The binder covered a face of the Sm domain-containing protein from Candida tenuis made mostly of β-strands, with adjoining loops and a little helix. Hydrophobic side chains lay across this surface, bordered by polar and charged ones.

Target sequence: MAEVATNPSVDVTGKQEEVTISTVLPLEIIDKSIGKVVTVLLTTDKEFTGKLVGFDDFVNVVLEDVTETDSEGNTDGPVKIMLLNGGQIAMISSTED

Starting nanobody sequence: QVQLQESGGGLVQAGGSLRLSCAASGNTISNYFVGWYRQAPGKEREFVAGIYGSTTFYADSVKGRFTISRDNAKNTVYLQMNSLKPEDTAVYYCAAVRQNSRNDYWGQGTQVTVSS

The two are predicted to dock like this:
Amino acid sequence: MAEVATNPSVDVTGKQEEVTISTVLPLEIIDKSIGKVVTVLLTTDKEFTGKLVGFDDFVNVVLEDVTETDSEGNTDGPVKIMLLNGGQIAMISSTED
Amino acid sequence: QVQLQESGGGLVQAGGSLRLSCAASGNTISNYFVGWYRQAPGKEREFVAGIYGSTTFYADSVKGRFTISRDNAKNTVYLQMNSLKPEDTAVYYCAAVRQNSRNDYWGQGTQVTVSS
């Protein structure tokens, strides 16, 4: 993920937020992935690939049409909907170009 | 273990409103993600709206027109659909899933038909 210090410089519909520290940027990057296929790596080395429906402030993540890949490369699914616990997420990456 | 029953569908003219209900039994769903999906004839199922805790999610096609809400005392999730359009015509399904579970639960669906 890229870290960028930003100031508001906006032609945005009436809302400006001042962002001075990079900790906000990871959530903004995840927000930009809503509607796209992502891969979520858990701390147990299981991976879940599916379309990102949304996430909450604790980075609990809702995915749809999900394929699970275990640490040995075995795949399982698809599962129509999954909710993944943010406390167990090690990484989220986009698989769409 | 969780059974979901949708209700509130029907025939409505364009511009009208309907409120769908998704009543759960067998277990409380207050800590579940609950979502509404729809499928029109000949089309793939698509996400409409969802709720988890206090966070709500909407497909772009329904933002500003549909509102999802939850009443935990009644173990029920609602979808208020306003400003309905013919392209909203579909079978609407309620789905629920618990955190880190591969077991998703689906209702039987309720038909919504929007006439022009």
């Amino acid at each position: 993920m890229a870290e960028v210090a930003t100031n508001p410089s906006v032609d945005v519909t009436g809302k400006q937020e001042e962002v001075t520290i990079s900790t906000v940027l990871p959530l903004e990057i995840i927000d930009k992935s809503i509607g796209k296929v992502v891969t979520v790596l858990l701390t147990t080395d299981k991976e879940f690939t599916g379309k990102l429906v949304g996430f909450d402030d604790f980075v609990n993540v809702v995915l749809e049409d999900v394929t699970e890949t275990d640490s040995e490369g075995n795949t399982d699914g698809p599962v129509k909907i999954m909710l993944l616990n943010g406390g167990q997420i090690a990484m989220i990456s986009s698989t769409e170009d | 273990q969780v059974q979901l029953q949708e209700s509130g569908g029907g025939l409505v003219q364009a511009g009208g409103s309907l409120r769908l209900s998704c009543a759960a039994s067998g277990n409380t769903i207050s800590n579940y993600f609950v979502g509404w999906y729809r499928q029109a004839p000949g089309k793939e199922r698509e996400f409409v709206a969802g709720i988890y805790g206090s966070t709500t999610f909407y497909a772009d096609s329904v933002k500003g027109r549909f509102t999802i809400s939850r009443d935990n005392a009644k173990n029920t999730v609602y979808l208020q659909m306003n400003s309905l359009k013919p392209e909203d015509t579909a079978v609407y399904y309620c789905a629920a899933v618990r955190q880190n579970s591969r077991n998703d639960y689906w209702g039987q669906g309720t038909q919504v038909t929007v006439s022009s």

Residues are numbered sequentially along each chain, not by an antibody scheme. All structures and binding effects here were computed and would need experiments to confirm them.

At the start, the binder's Phe33, Tyr52 and Phe57 covered target Gly54, Phe55, Asn60, Val62, Ile81 and Leu83, while its CDR3 ran along the target from Val79 to Asn85. Each mutant was compared with the parent, meaning the best design up to that point.

## Asp104 to Gly

Changing Asp104 to Gly in the binder's CDR3 gave a mutant that scored far below the parent. The aspartate had hydrogen-bonded to the backbone of target Lys80 and Ile81, and without it no reliable pose was predicted. Glycine offers no side chain to the target and may also have loosened the loop.

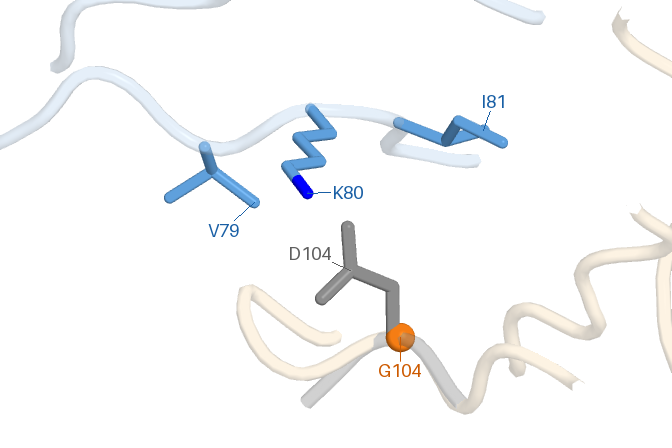
Asp104 to Gly, overlaid on the parent's pose near target Val79, Lys80 and Ile81, with the old side chain gray, the new residue orange and the target blue. The close-ups each come from a single predicted structure, whose polar contacts are dashed; some don't hold up in repeat predictions, and the text doesn't count them.

## Tyr52 to Lys, Ser101 to Thr

With Tyr52 to Lys in CDR2 and Ser101 to Thr in CDR3, the mutant scored far below the parent. Tyr52 had rested on target Asn60 and Leu83, whereas Ser101 only grazed Met82. The mutant could not be placed with confidence. Putting a charge beside the leucine was the likelier cause, though neither mutation was tested alone.

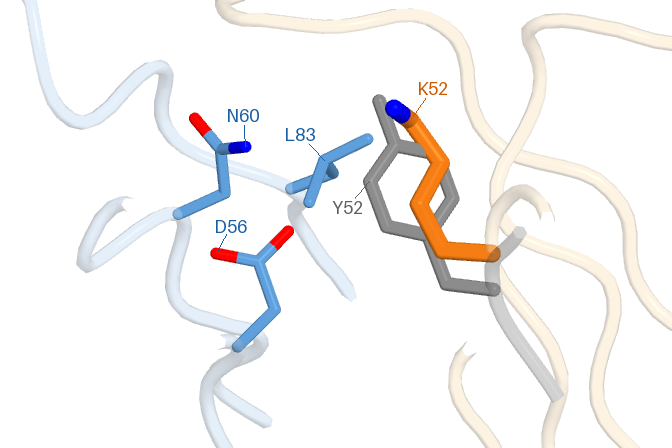
Tyr52 to Lys beside target Asp56, Asn60 and Leu83.

## Asn100 to Asp, Arg102 to Lys

The CDR3 pair Asn100 to Asp and Arg102 to Lys scored above the parent and was kept. Asp100 preserved the hydrogen bonds to the backbone of target Leu83 and Asn85 but lost the one to Gln88. Lys102 retained the salt bridges to target Glu68 and Asp76 and the contact with Val79, while its packing shifted from Asp76 to Glu68 and Met82. That fit may have outweighed the lost bond.

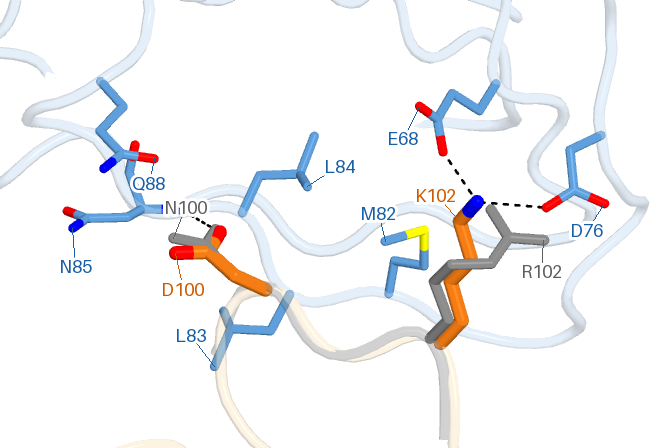
Arg102 to Lys and Asn100 to Asp among target Glu68, Asp76, Met82, Leu83, Asn85 and Gln88.

## Gly53 to Leu, Ala95 to Phe

A mutant combining Gly53 to Leu in CDR2 with Ala95 to Phe in CDR3 scored above the parent and replaced it. Binder position 53 made no consistent target contact in either form. Ala95 had hardly reached target Ile81, but Phe95 packed against it, while the binder's Val97 drew away. Covering the isoleucine with a ring was a plausible source of the gain, although an indirect effect of Leu53 remained possible.

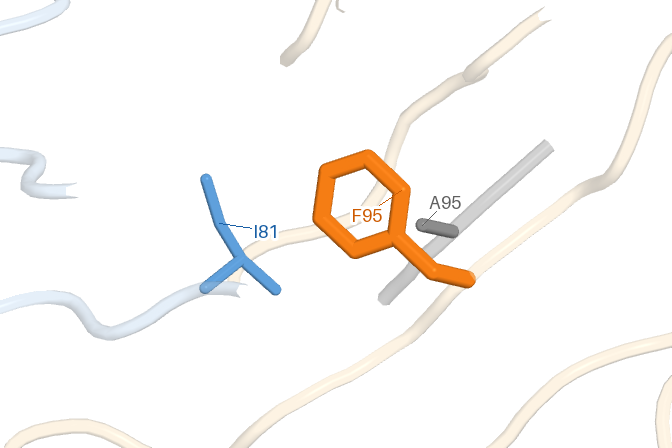
Ala95 to Phe next to target Ile81.

## Phe57 to Tyr, Asp104 to Tyr

Introducing Phe57 to Tyr in CDR2 together with Asp104 to Tyr left the mutant far below the parent. Tyr57 still lay on target Gly54, Phe55 and Val62. Tyr104 kept a hydrogen bond to the backbone of target Ile81 and also packed on that residue. With these contacts intact, the interface offered no clear explanation for the drop.

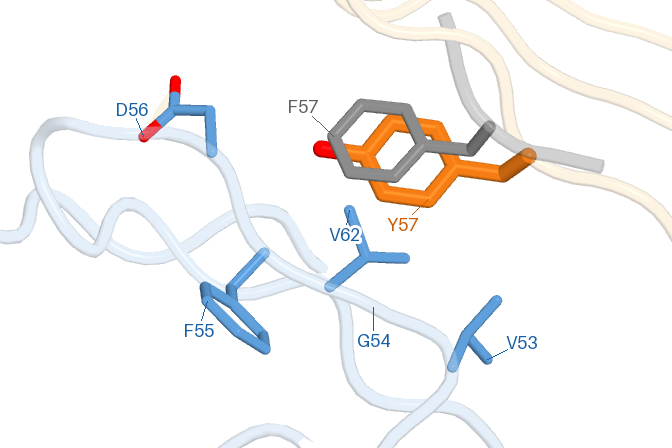
Phe57 to Tyr beside target Gly54, Phe55 and Val62.

## Phe95 to Arg

Phe95 to Arg, made alone, scored far below the parent. The binder lost the ring that had covered target Ile81, and no dependable pose emerged. Arginine's charged end is costly to bury against a hydrocarbon side chain, which probably made it a poor fit here.

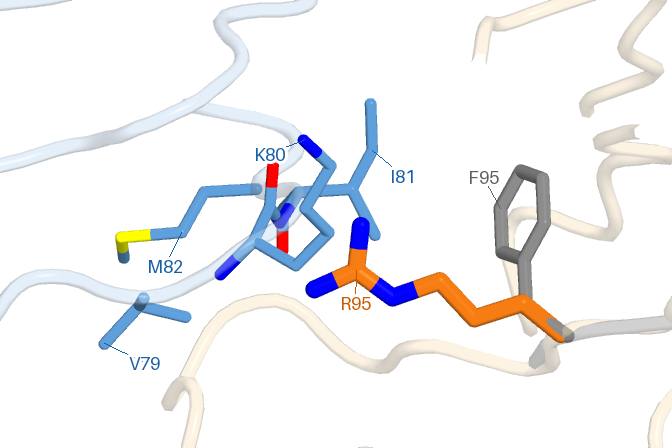
Phe95 to Arg, overlaid on the parent's pose near target Val79, Lys80, Ile81 and Met82.

## Tyr52 to Asp

The single mutation Tyr52 to Asp scored below the parent. The aspartate still touched target Leu83, but the binder's Asp104 lost its hydrogen bond to the backbone of target Ile81. A short, charged side chain presumably covered the leucine less well than an aromatic ring had.

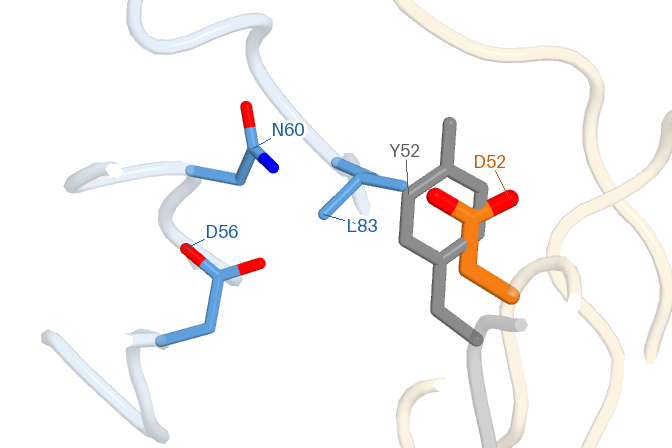
Tyr52 to Asp near target Asp56, Asn60 and Leu83.

## Asp100 to Asn

Reverting Asp100 to Asn lifted the mutant above the parent, and the mutation was carried forward. The hydrogen bond to target Gln88 returned, alongside those to the backbone of Leu83 and Asn85, and the binder's Gln99 now hydrogen-bonded to Asn85. An amide can both donate and accept hydrogen bonds, which seemed to suit this polar edge better than a carboxylate. The result also pointed to Lys102 as the source of the earlier gain from that pair.

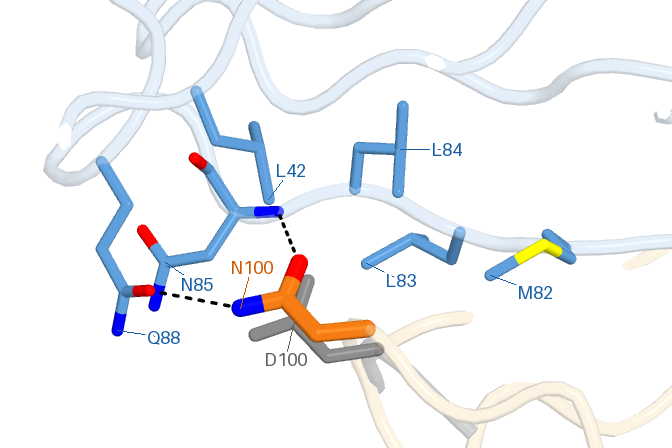
Asp100 to Asn near target Leu83, Leu84, Asn85 and Gln88.

## Phe95 to Ala, Lys102 to Arg

The double reversion Phe95 to Ala and Lys102 to Arg scored far below the parent. Ala95 made no lasting contact with target Ile81, though the binder's Val97 moved back onto it. Arg102 kept the salt bridges but no longer packed on target Glu68 or Met82. Since Leu53 was now the only difference from the starting binder, it evidently could not sustain the gains by itself.

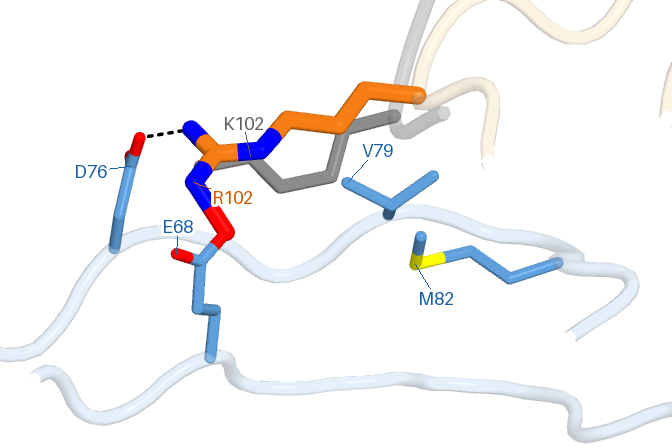
Lys102 to Arg among target Glu68, Asp76, Val79 and Met82.

## Phe57 to Trp, Asn100 to Val

Pairing Phe57 to Trp with Asn100 to Val put the mutant far below the parent. Trp57 kept its predecessor's packing and added a hydrogen bond to the backbone of target Phe55. Val100 retained the main-chain bond to target Leu83 and touched Leu84, but the bonds to Asn85 and Gln88 disappeared. Losing the amide could explain the fall, although the bulkier tryptophan may have contributed.

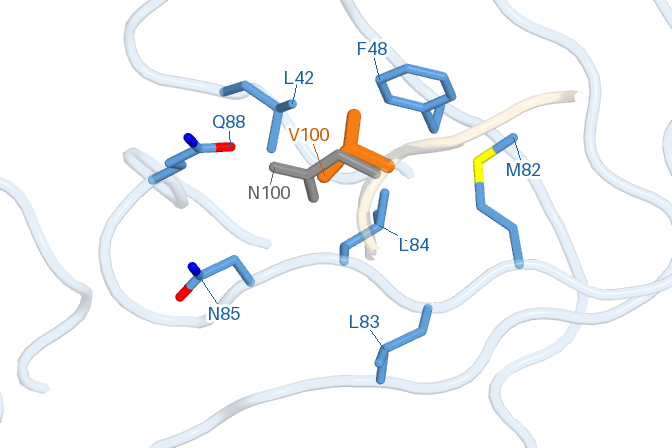
Asn100 to Val near target Leu83, Leu84, Asn85 and Gln88.

## Phe95 to Tyr, Asp104 to Gly

The mutant carrying Phe95 to Tyr and Asp104 to Gly scored far below the parent. Both original residues had packed on target Ile81, and Asp104 had also bonded to its backbone. The predicted pose became uncertain. Gly104 had already had that effect alone, so little could be concluded about Tyr95.

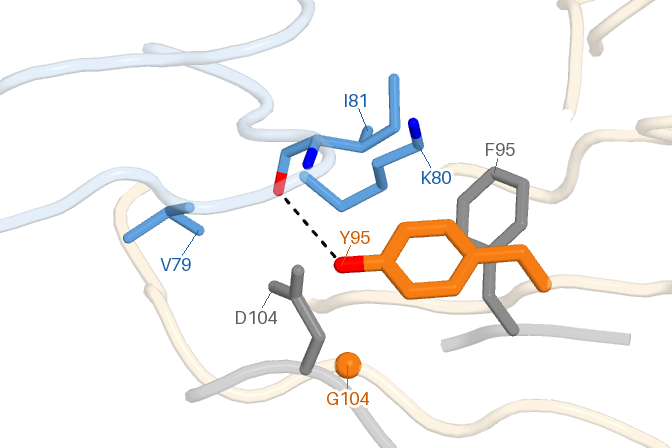
Phe95 to Tyr and Asp104 to Gly near target Val79, Lys80 and Ile81.

## Tyr52 to Phe, Phe57 to His, Asp104 to Val

Together, Tyr52 to Phe, Phe57 to His and Asp104 to Val scored above the parent, and all were kept. Phe52 stayed on target Leu83 but left Asn60, while His57 covered Gly54, Phe55 and Val62 as before. Val104 packed on target Ile81 without the aspartate's hydrogen bond, and the binder's Tyr37 gained a bond to the backbone of target Lys80. A nonpolar neighbor may have suited Ile81 better, but the mutant did not isolate that effect.

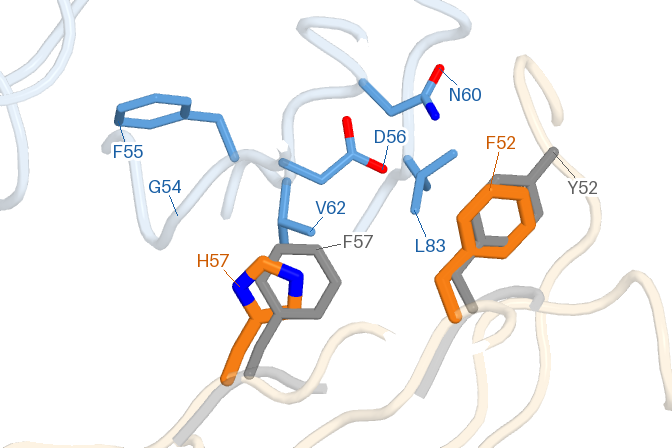
Phe57 to His and Tyr52 to Phe near target Gly54, Phe55, Asn60, Val62 and Leu83.

## Phe33 to Val, Phe52 to Trp

Combining Phe33 to Val in CDR1 with Phe52 to Trp produced a score far below the parent's. Phe33 had spanned target Val62, Ile81 and Leu83, with Phe52 also on Leu83. No convincing pose remained. Valine may have left a gap over this hydrophobic patch, or tryptophan may have crowded it.

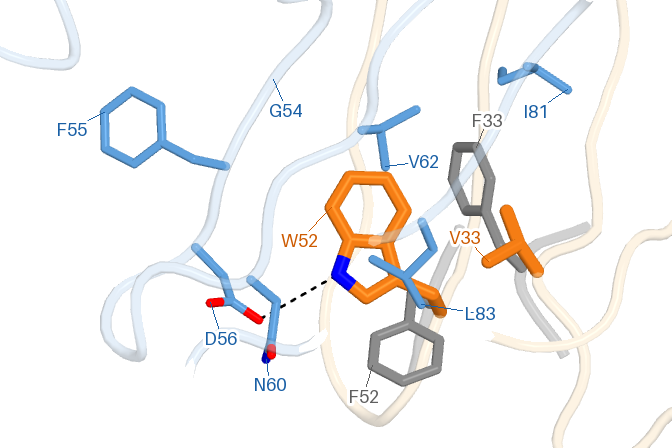
Phe52 to Trp and Phe33 to Val near target Val62, Ile81 and Leu83.

## His57 to Ser, Val97 to Lys

His57 to Ser, with Val97 to Lys in CDR3, scored far below the parent. His57 had covered target Gly54, Phe55 and Val62, while Val97 only brushed Ile81. The mutant's placement was unreliable. Serine may have been too small for its patch, and lysine may have brought a charge too near the isoleucine.

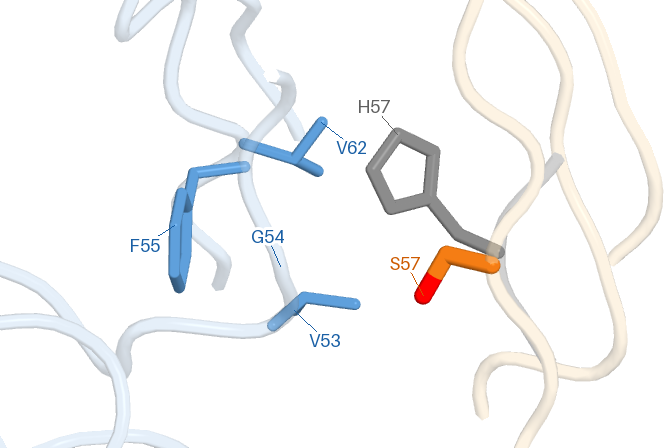
His57 to Ser, overlaid on the parent's pose near target Val53, Gly54, Phe55 and Val62.

## Phe52 to Tyr

Restoring the hydroxyl with Phe52 to Tyr scored level with the parent, which was retained. The ring stayed on target Leu83 and regained contact with Asn60, to no evident benefit. This suggested that the earlier triple mutant owed its gain to His57, Val104 or both.

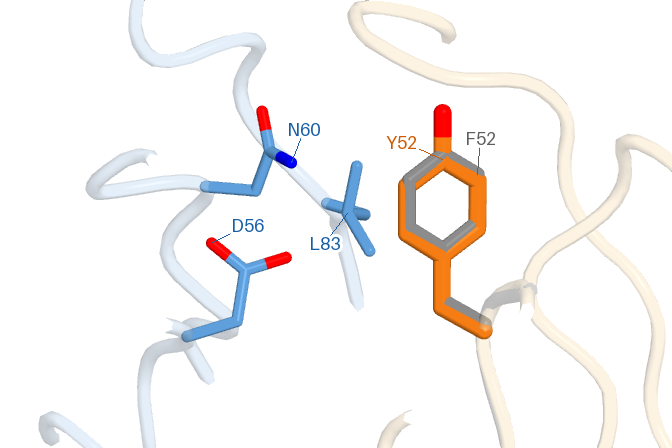
Phe52 to Tyr beside target Asp56, Asn60 and Leu83.

## His57 to Leu, Gln99 to Met

With His57 to Leu and the CDR3 mutation Gln99 to Met, the mutant scored about even with the parent and was not adopted. Leu57 held target Gly54 and Val62 but lost Phe55. Met99 gave up the hydrogen bond to target Asn85 and packed on Asn60, Leu83 and Asn85. Either both positions tolerated a nonpolar chain, or a gain at one offset a loss at the other.

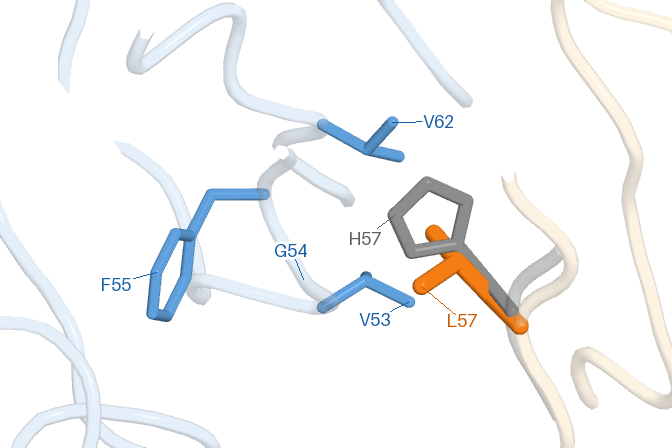
His57 to Leu near target Val53, Gly54, Phe55 and Val62.

## Asn100 to Gln, Val104 to Ala

Asn100 to Gln plus Val104 to Ala scored far below the parent. Asn100 had bonded to target Leu83, Asn85 and Gln88, and Val104 had packed on Ile81, but the mutant had no trustworthy pose. The longer glutamine may have misplaced its amide, while alanine offered less cover for the isoleucine.

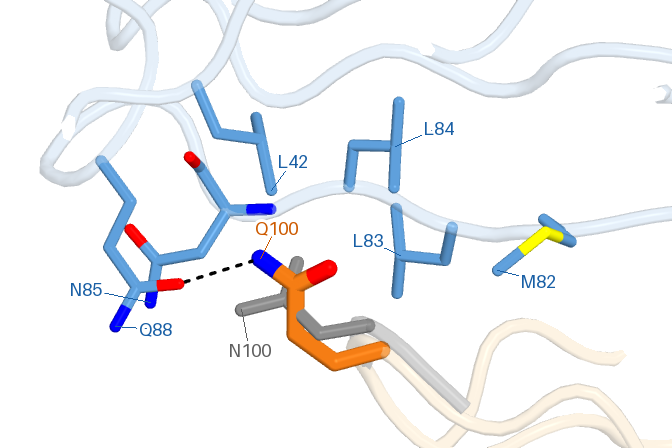
Asn100 to Gln near target Leu83, Leu84, Asn85 and Gln88.

## Phe52 to Ser, Asn100 to Ala

Shrinking Phe52 to Ser and Asn100 to Ala left the mutant far below the parent. This removed both a ring from target Leu83 and the amide beside Asn85 and Gln88, and the binder could no longer be positioned confidently. Either loss might have been responsible.

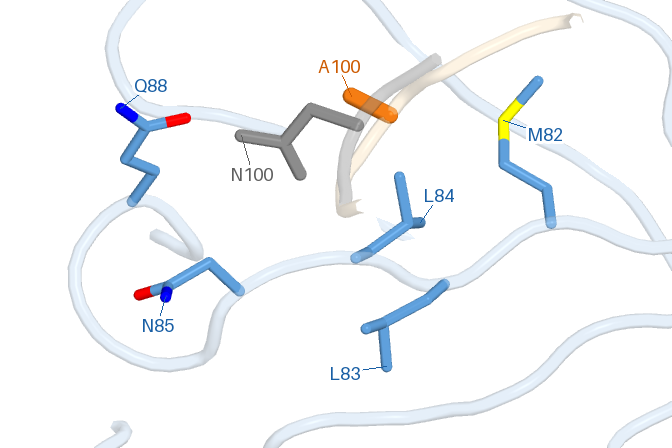
Asn100 to Ala near target Leu83, Leu84, Asn85 and Gln88.

## The resulting design and what the target wants

The best design was the mutant that introduced Phe52, His57 and Val104, and it also carried Leu53, Phe95 and Lys102. It scored far above the starting binder, with a confidently predicted interface.

Final sequence: QVQLQESGGGLVQAGGSLRLSCAASGNTISNYFVGWYRQAPGKEREFVAGIFLSTTHYADSVKGRFTISRDNAKNTVYLQMNSLKPEDTAVYYCFAVRQNSKNVYWGQGTQVTVSS

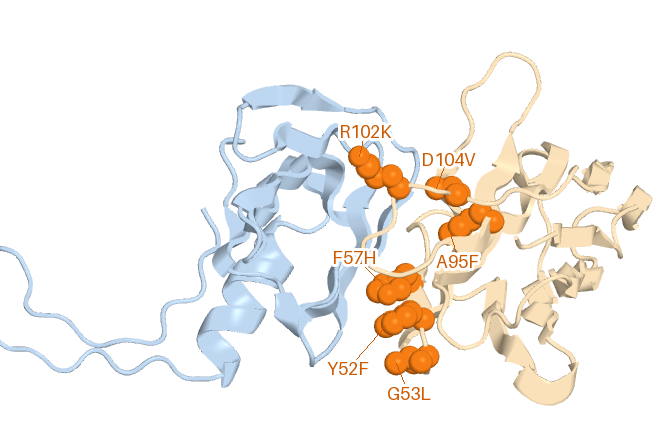
The final complex, with the target pale blue, the binder pale orange and side chains that differ from the start shown as orange spheres.

The predictions favored nonpolar cover over target Val62, Ile81 and Leu83. The binder's Phe33 spanned this patch, while Phe95 and Val104, with framework Tyr37 and Phe47, surrounded Ile81. At binder position 52, Phe and Tyr served equally against Leu83. Position 57 covered target Gly54 and Val62 with His, Phe or Leu, although its substitutions were never tested alone.

At the edges, the predictions favored specific polar partners. Asn at binder position 100 bonded to target Gln88 and the backbone of Leu83 and Asn85, and outscored Asp directly. Position 102 faced target Glu68 and Asp76 with a positive charge, and Lys, which also packed on Met82, appeared preferable to Arg.

The clearest mutations to avoid were Gly at binder position 104, Arg at 95 and Asp at 52, each of which lowered the score alone. Mutants that shrank Phe33, put Ser at 52 or 57, or replaced Asn100 with Val, Gln or Ala also scored poorly, though always alongside another mutation. Overall, the predictions favored keeping binder charges off the hydrophobic center and placing hydrogen bonds and salt bridges around its rim.